# Fitting a minibinder to a P2X7-like receptor

The surface this binder covers mixes hydrophobic patches on helices with loops rich in arginine and lysine. It belongs to a P2X purinoceptor 7-like protein from Astrocoeniina, and the 64-residue binder meets it with three helices and an extended tail. All structures and binding outcomes here are computed predictions, not laboratory measurements.

Target sequence: ESLAPLQREDMAYPLRNVLAMGRGSLDFAEKLLQEKNEPPPPPPSSGDTSPEWCKCNACRPMPNKIENVCCKRVTCITRFQAFNNICLDRDILEVCIKARCDIRADEFNFSMESFRKAAYRQFVLWRFGKLGRGKRRVVPSCVVLSIRRIYPSADGQYMG

Starting binder: NIIYILFILLEMPKHLEEMSDKEMEEYEKELNEVWKSKEAIIMFVLMMIYEDEKYGYYGVYYPN

The predicted pose of the binder on its target:
């Protein structure tokens, strides 16, 4: 069984449990797992369905019509492990941000917006990487929503 | 140069847009054999970034 995620209560409490583990750590871990026995709530079963232009069932209508694009796959591209590894992993995206800043001699920016922009670029490079000049692509809404779920705006607003 | 060799070994024979779900599953199995560690993924991503900064891909609408 997996251990429950640590709460952000007192920082001394989680650090003490990690650093000073012995016989007590097994008892503590078991109590945490018991407290987290309840399954996660089911996803909403509302009438919120994917729009007619979507094949993958993961798109939703976007505020700007240009963003109403599907990955056009029956199995959504966001379900593939390669997508997670290249476009969602925080450690990978930090490398992307740092590398581009180093190349451009720019200051590092690790805001949620920077993570989203890095993720969108990683998707484009991975999906369309050998496209020549004149090709214009839009990041599919299923991909945008997957990225926003992990790297959300603080106020839930996206300027577009 | 190991980064160059990894790039050659991971080159796709077909554009991702043209892959069936079965071909995509096979592609992912091959990637999982190569990407057994985060270090290997980082090396692949750095190659992608270097090419992007050198050649520049454009014509993409980025949402916020």
């Amino acid at each position: 069984e997996s251990l429950a995620p640590l709460q952000r209560e007192d920082m001394a409490y989680p650090l003490r449990n990690v650093l000073a583990m012995g016989r007590g750590s097994l008892d503590f871990a078991e109590k945490l797992l018991q407290e987290k026995n309840e399954p996660p709530p089911p996803p909403p079963s509302s009438g919120d369905t994917s729009p007619e232009w979507c094949k993958c069932n993961a798109c939703r209508p976007m505020p700007n019509k240009i963003e109403n694009v599907c990955c056009k796959r029956v199995t959504c591209i966001t379900r593939f492990q390669a997508f997670n590894n290249i476009c969602l992993d925080r450690d990978i995206l930090e490398v992307c941000i740092k590398a581009r800043c180093d190349i451009r001699a720019d200051e590092f920016n690790f805001s949620m917006e920077s993570f989203r922009k890095a993720a969108y670029r990683q998707f484009v490079l991975w999906r369309f990487g050998k496209l020549g000049r004149g090709k214009r692509r839009v990041v599919p809404s299923c991909v945008v929503l997957s990225i926003r779920r992990i790297y959300p705006s603080a106020d839930g607003q996206y300027m577009g | 140069n190991i980064i160059y060799i990894l790039f050659i070994l991971l080159e796709m024979p077909k554009h991702l847009e043209e892959m069936s779900d079965k071909e995509m599953e096979e592609y992912e199995k091959e990637l999982n054999e190569v990407w057994k560690s985060k270090e290997a993924i980082i090396m692949f991503v750095l190659m992608m970034i270097y090419e992007d900064e050198k050649y520049g891909y454009y014509g993409v609408y980025y949402p916020n």

Each mutant is built on the working design, the best so far, and compared with it. Residues are the binder's unless marked as the target's.

## The helices and the tail

What happens with L16M in helix 1, D21N in helix 2 and Y57K in the tail? The calculation shows no clear preference. M16 trades target W126 for neighbors including I77 and F123. Neutral N21 replaces a salt bridge to target R73 with a hydrogen bond, and K57 loses the backbone bond to target R121. Gains and losses may cancel, and the working design stays.

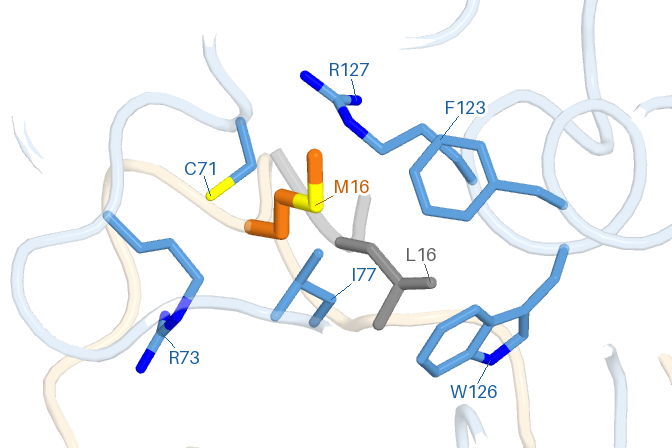
L16M beside target R73, I77, F123, W126 and R127, with the old side chain gray, the new one orange and target residues blue. Each close-up shows one of several predicted models, with close polar atoms joined by dashes; a bond that most other predictions lack is treated as absent in the text.

How does I49V in helix 3 fare? Predicted binding is about the same. The shorter valine lets go of target A99 but still meets C96 and R100, and V45 now touches target C96, perhaps compensating. The swap is not kept.

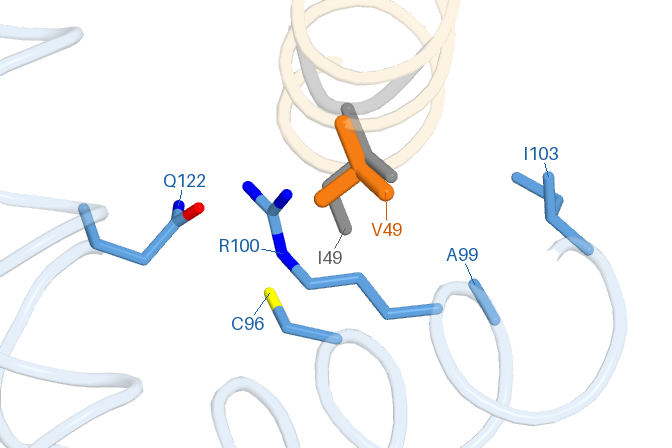
I49V with target C96, A99 and R100.

What about M19I, in the loop after helix 1, with Y62F and N64H in the tail? The mutant draws level in silico and is set aside. Position 19 holds target R73 through its backbone, which isoleucine preserves. F62 still lies against target Y120 and R121, without the hydrogen bond, while H64 shifts its backbone bonding from target Y120 and R148 to R116.

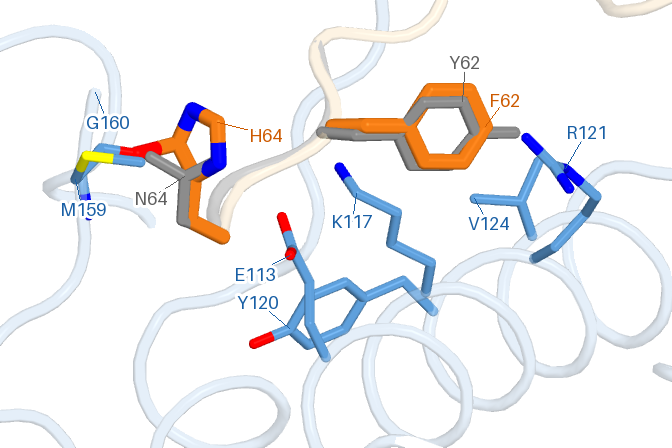
N64H and Y62F near target Y120, R121, M159 and G160.

Where do Y27M in helix 2, I41N in helix 3 and Y61N in the tail lead? To a predicted loss, with no reliable placement of the binder, so all are dropped. Y27 only grazes target W126, but I41 rests against target N85 and I92, and Y61 against I66, E67 and V138. Small, polar asparagines may cover those patches poorly, though no swap can be singled out.

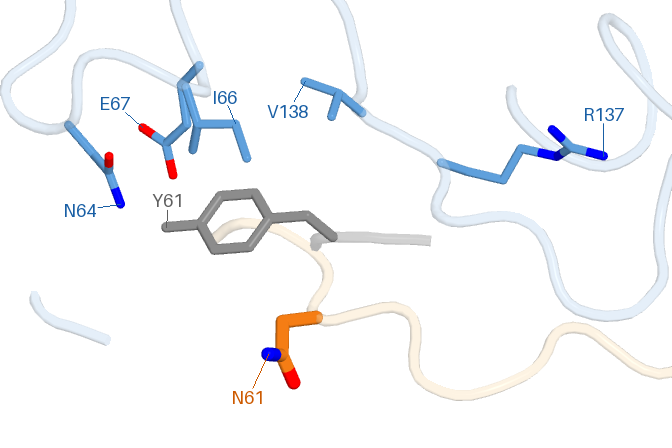
Y61N among target I66, E67, R137 and V138.

And E17I in helix 1, D21P in helix 2 and P63I in the tail? This mutant underperforms in silico and is discarded. Its position on the target is too uncertain to read contacts. It removes the acids that pair with target R137 and R73, along with the proline nestled against target Y120, V139 and V144, and any of these changes could matter.

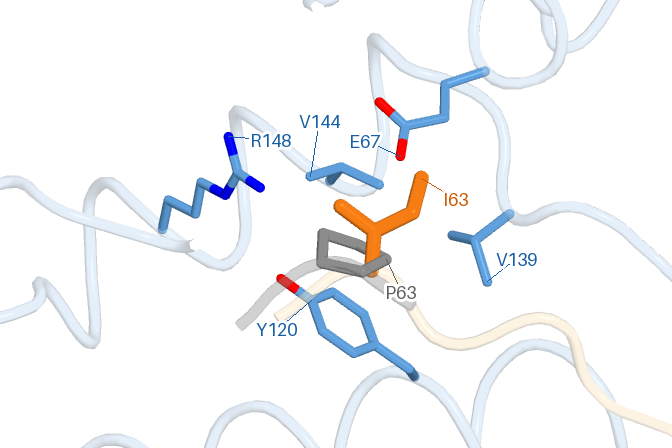
P63I with target Y120, V139 and V144.

What does N32Y do in helix 2? It brings neither a predicted gain nor a loss. Tyrosine leans on target Q81, which asparagine hardly reaches, but that extra contact apparently adds little. N32 stays.

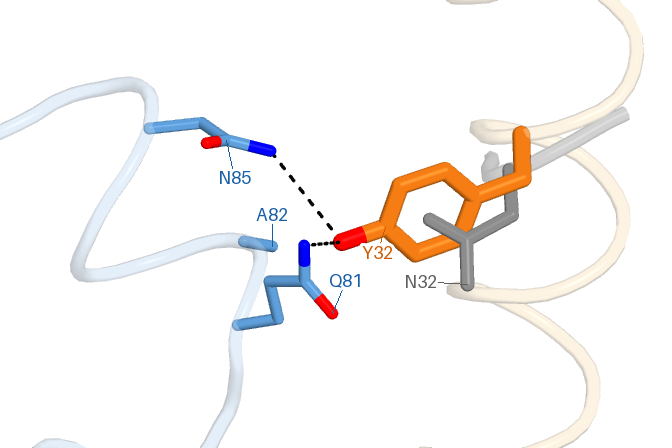
N32Y near target Q81, A82 and N85, with the old binder overlaid on the new pose.

How do L16N, M19Q and E53D combine across helix 1, the next loop and helix 3? Expected binding hardly moves, and none is adopted. N16 gives up most of leucine's contact with target W126 and R127, while Q19 adds hydrogen bonds to target R73 and R127, a possible offset. The shorter D53 keeps its salt bridge to target R104 but not R100.

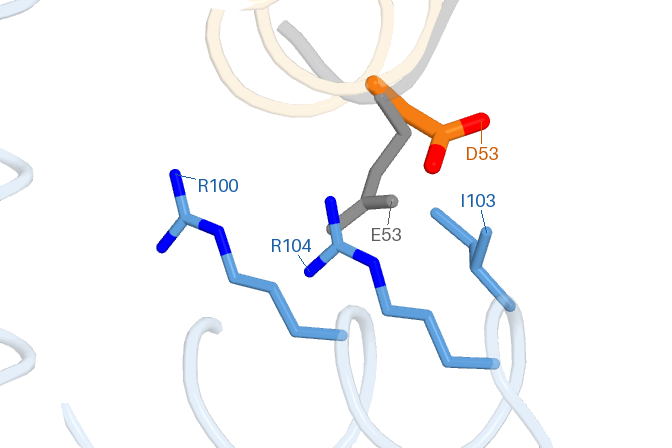
E53D facing target R100, I103 and R104.

## The tail and its anchors

What comes of Y61M in the tail? The calculation rates it about equal, so tyrosine remains. Methionine loses target E67 and V138 but retains I66 and the backbone pairing with R137. That pairing and some hydrophobic bulk may be enough here.

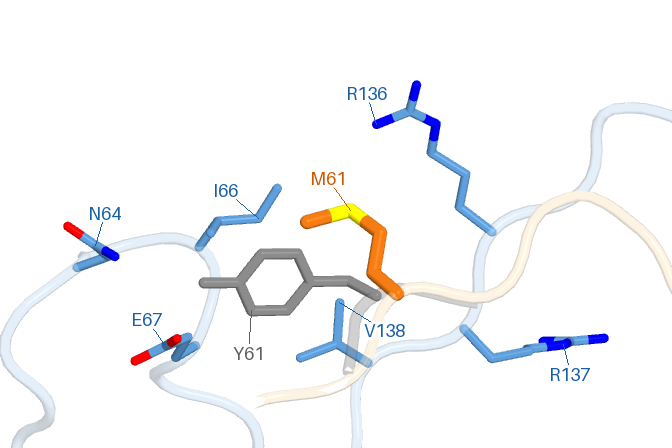
Y61M among target I66, E67, R137 and V138.

What if H15F and Y27F, in the first two helices, join N64Y at the tail's tip? Predicted binding is essentially unchanged, and the mutant is left behind. Neither phenylalanine contacts the target steadily, whereas H15 touches target F128 and Y27 skims W126. Y64 behaves like the earlier histidine, lying along target Y158, M159 and G160, which suggests a tolerant position.

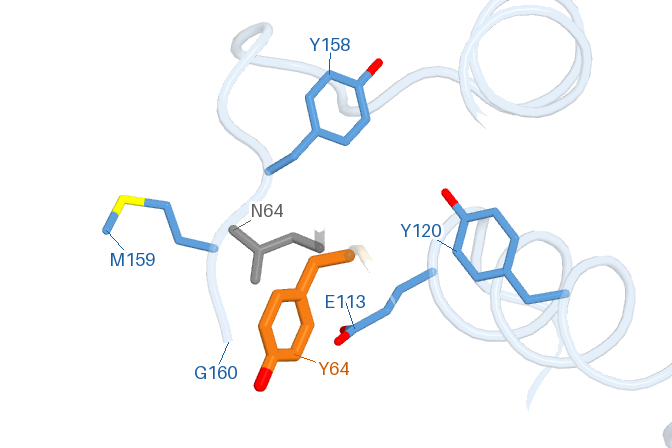
N64Y beside target Y158, M159 and G160.

How does the tail take P63N? It ties in silico, and proline stays. Asparagine leaves target Y120 and V139, keeps V144 and hydrogen-bonds to E67, as Y61 loses its own bond to that residue. A polar contact seems able to stand in for some packing.

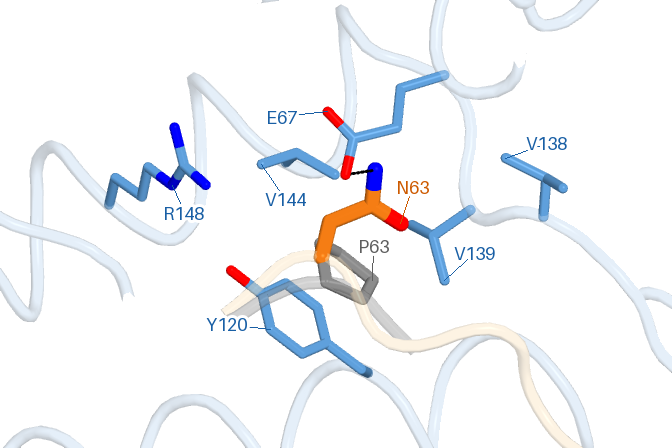
P63N with target E67, Y120, V139 and V144.

## Helix 2 and its neighbors

What is the effect of W35F in helix 2? It is a predicted gain and enters the working design. The smaller ring releases target A82 but stays against N85 and I86, while N32 gains contact with target Q81 and F44 with target W126. Phenylalanine may let the helices settle more comfortably, though the contacts alone don't establish why.

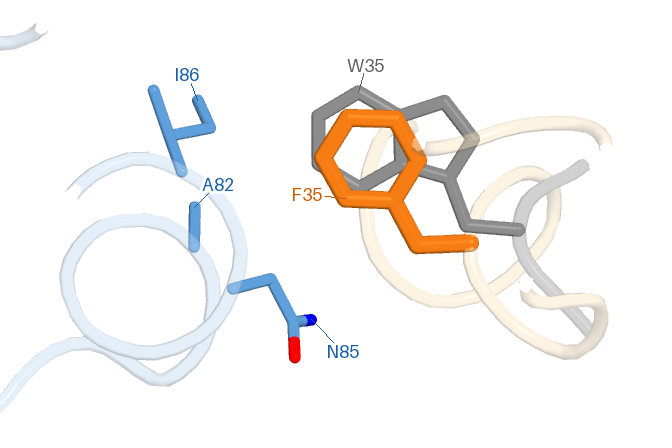
W35F against target A82, N85 and I86.

What follows from M24F and E28N in helix 2, plus E53R in helix 3? This mutant is expected to be a stronger binder, and all three carry forward. F24 adds target I77 to R73 and F80, a plausible niche for an aromatic ring, and D21 gains a salt bridge to target K55. N28 keeps target F80 but drops a bond to Q81's backbone, and R53 forfeits the salt bridges to target R100 and R104. The credit cannot be divided among the swaps.

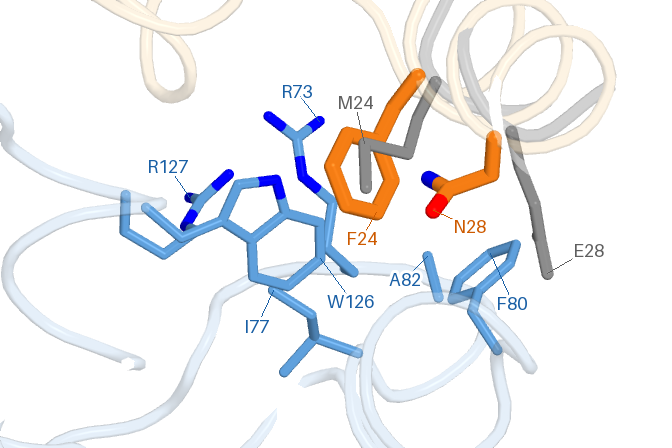
M24F and E28N near target R73, I77, F80 and A82, with the old binder overlaid on the new pose.

How does L31Y in helix 2 work with G59Q and Y62F in the tail? The calculation disfavors the set, which is not kept. The binder shifts: Y31 trades target W126 for N85, and F35 loses target N85 and I86. Q59 lacks glycine's backbone pairing with target R137, and F62 leaves target V124. Since Y62F appeared earlier in a neutral mutant, crowding at 31 or lost flexibility at 59 seems likelier to be responsible.

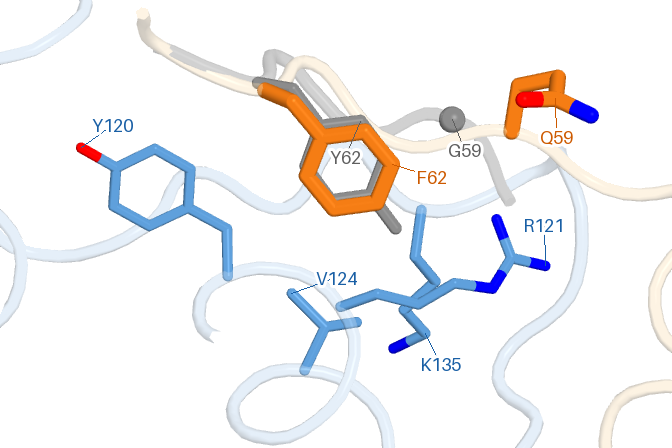
Y62F and G59Q near target Y120, R121, V124 and K135.

## The face around target W126

What does L16M do alone in helix 1? There is no clear predicted change, so leucine stays. Methionine repeats the same backbone bond to target R73 and the same contact with R127.

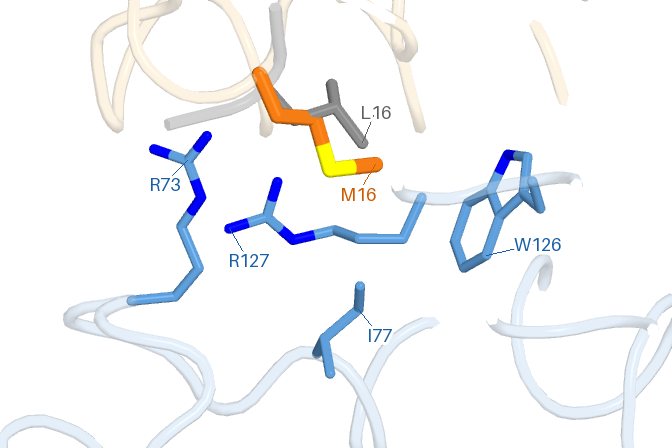
L16M with target R73, I77, W126 and R127.

What about E25A, Y27F and L31V, all in helix 2? The predicted loss is large, and the working design stands. As the binder shifts, A25 only brushes target F80, F27 loses the contact and hydrogen bond that Y27 now makes with target W126, and V31 leaves W126 and scarcely reaches A82. Y27F was tolerated in an earlier combination, so the damage may come from trimming several supports together.

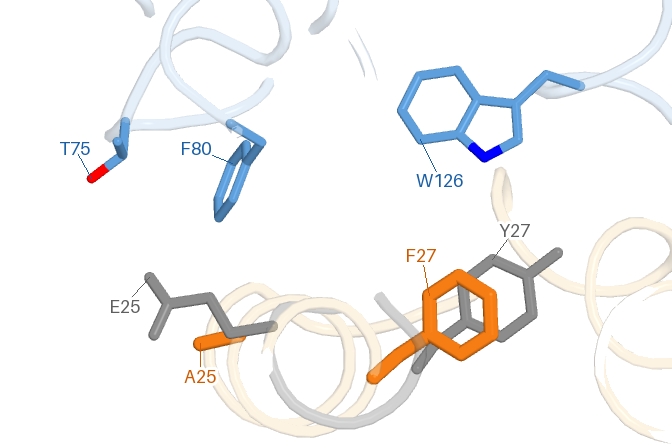
E25A and Y27F near target T75, F80 and W126.

How does P13T paired with L16M fare in helix 1? The pair outperforms the working design in silico and is kept. T13 sits against target W126, which proline only grazes, and M16 now reaches that ring too. Because L16M alone was neutral, P13T appears to make the difference, perhaps by relaxing the helix, and possibly with methionine's help.

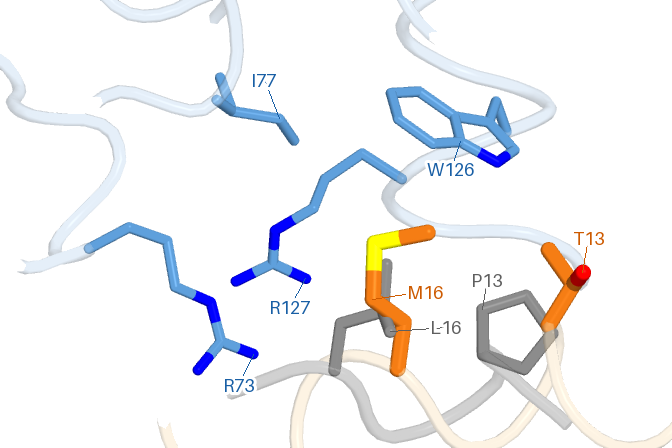
L16M and P13T beside target R73, W126 and R127.

## What the target asks of a binder

The best design carries P13T, L16M, M24F, E28N, W35F and E53R. It has a confidently modelled interface and is expected to be a much stronger binder than the start.

Final binder: NIIYILFILLEMTKHMEEMSDKEFEEYNKELNEVFKSKEAIIMFVLMMIYEDRKYGYYGVYYPN

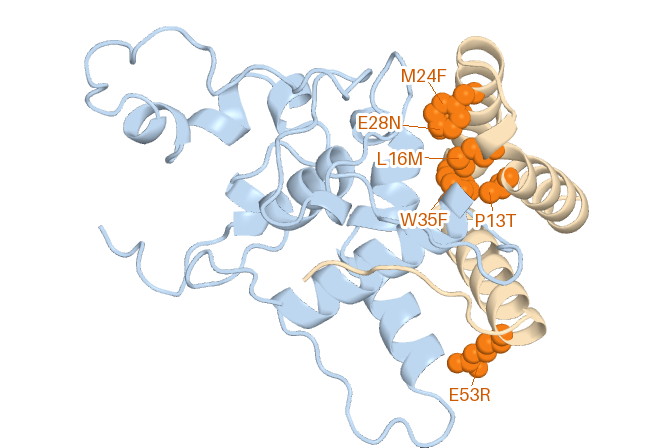
The final complex, with the target pale blue, the binder pale orange and side chains that differ from the start as orange spheres.

The predictions favor surrounding target W126 with T13, M16, Y27, L31 and M48. They prefer phenylalanine to tryptophan at 35, against target N85 and I86, and support a phenylalanine at 24 near target I77 and F80, though that swap was never tested alone. Hydrophobic side chains at 41, 42, 44, 45, 46 and 49 cover the target's stretch from I86 to C96.

The favored model also pairs acids at 17 and 21 with target R137, K55 and R73, and K38 with target D89 and D91. An acid at 53 appears dispensable. The tail keeps a bulky residue at 61, backbone-paired with target R137, while 64 accepts varied side chains.

The combinations to avoid, by these predictions, shrink 25, 27 and 31 together, enlarge 31 while replacing G59, put asparagines at 41 and 61, or remove the acids at 17 and 21. Each comes from a mutant with several swaps, so the individual culprits remain uncertain.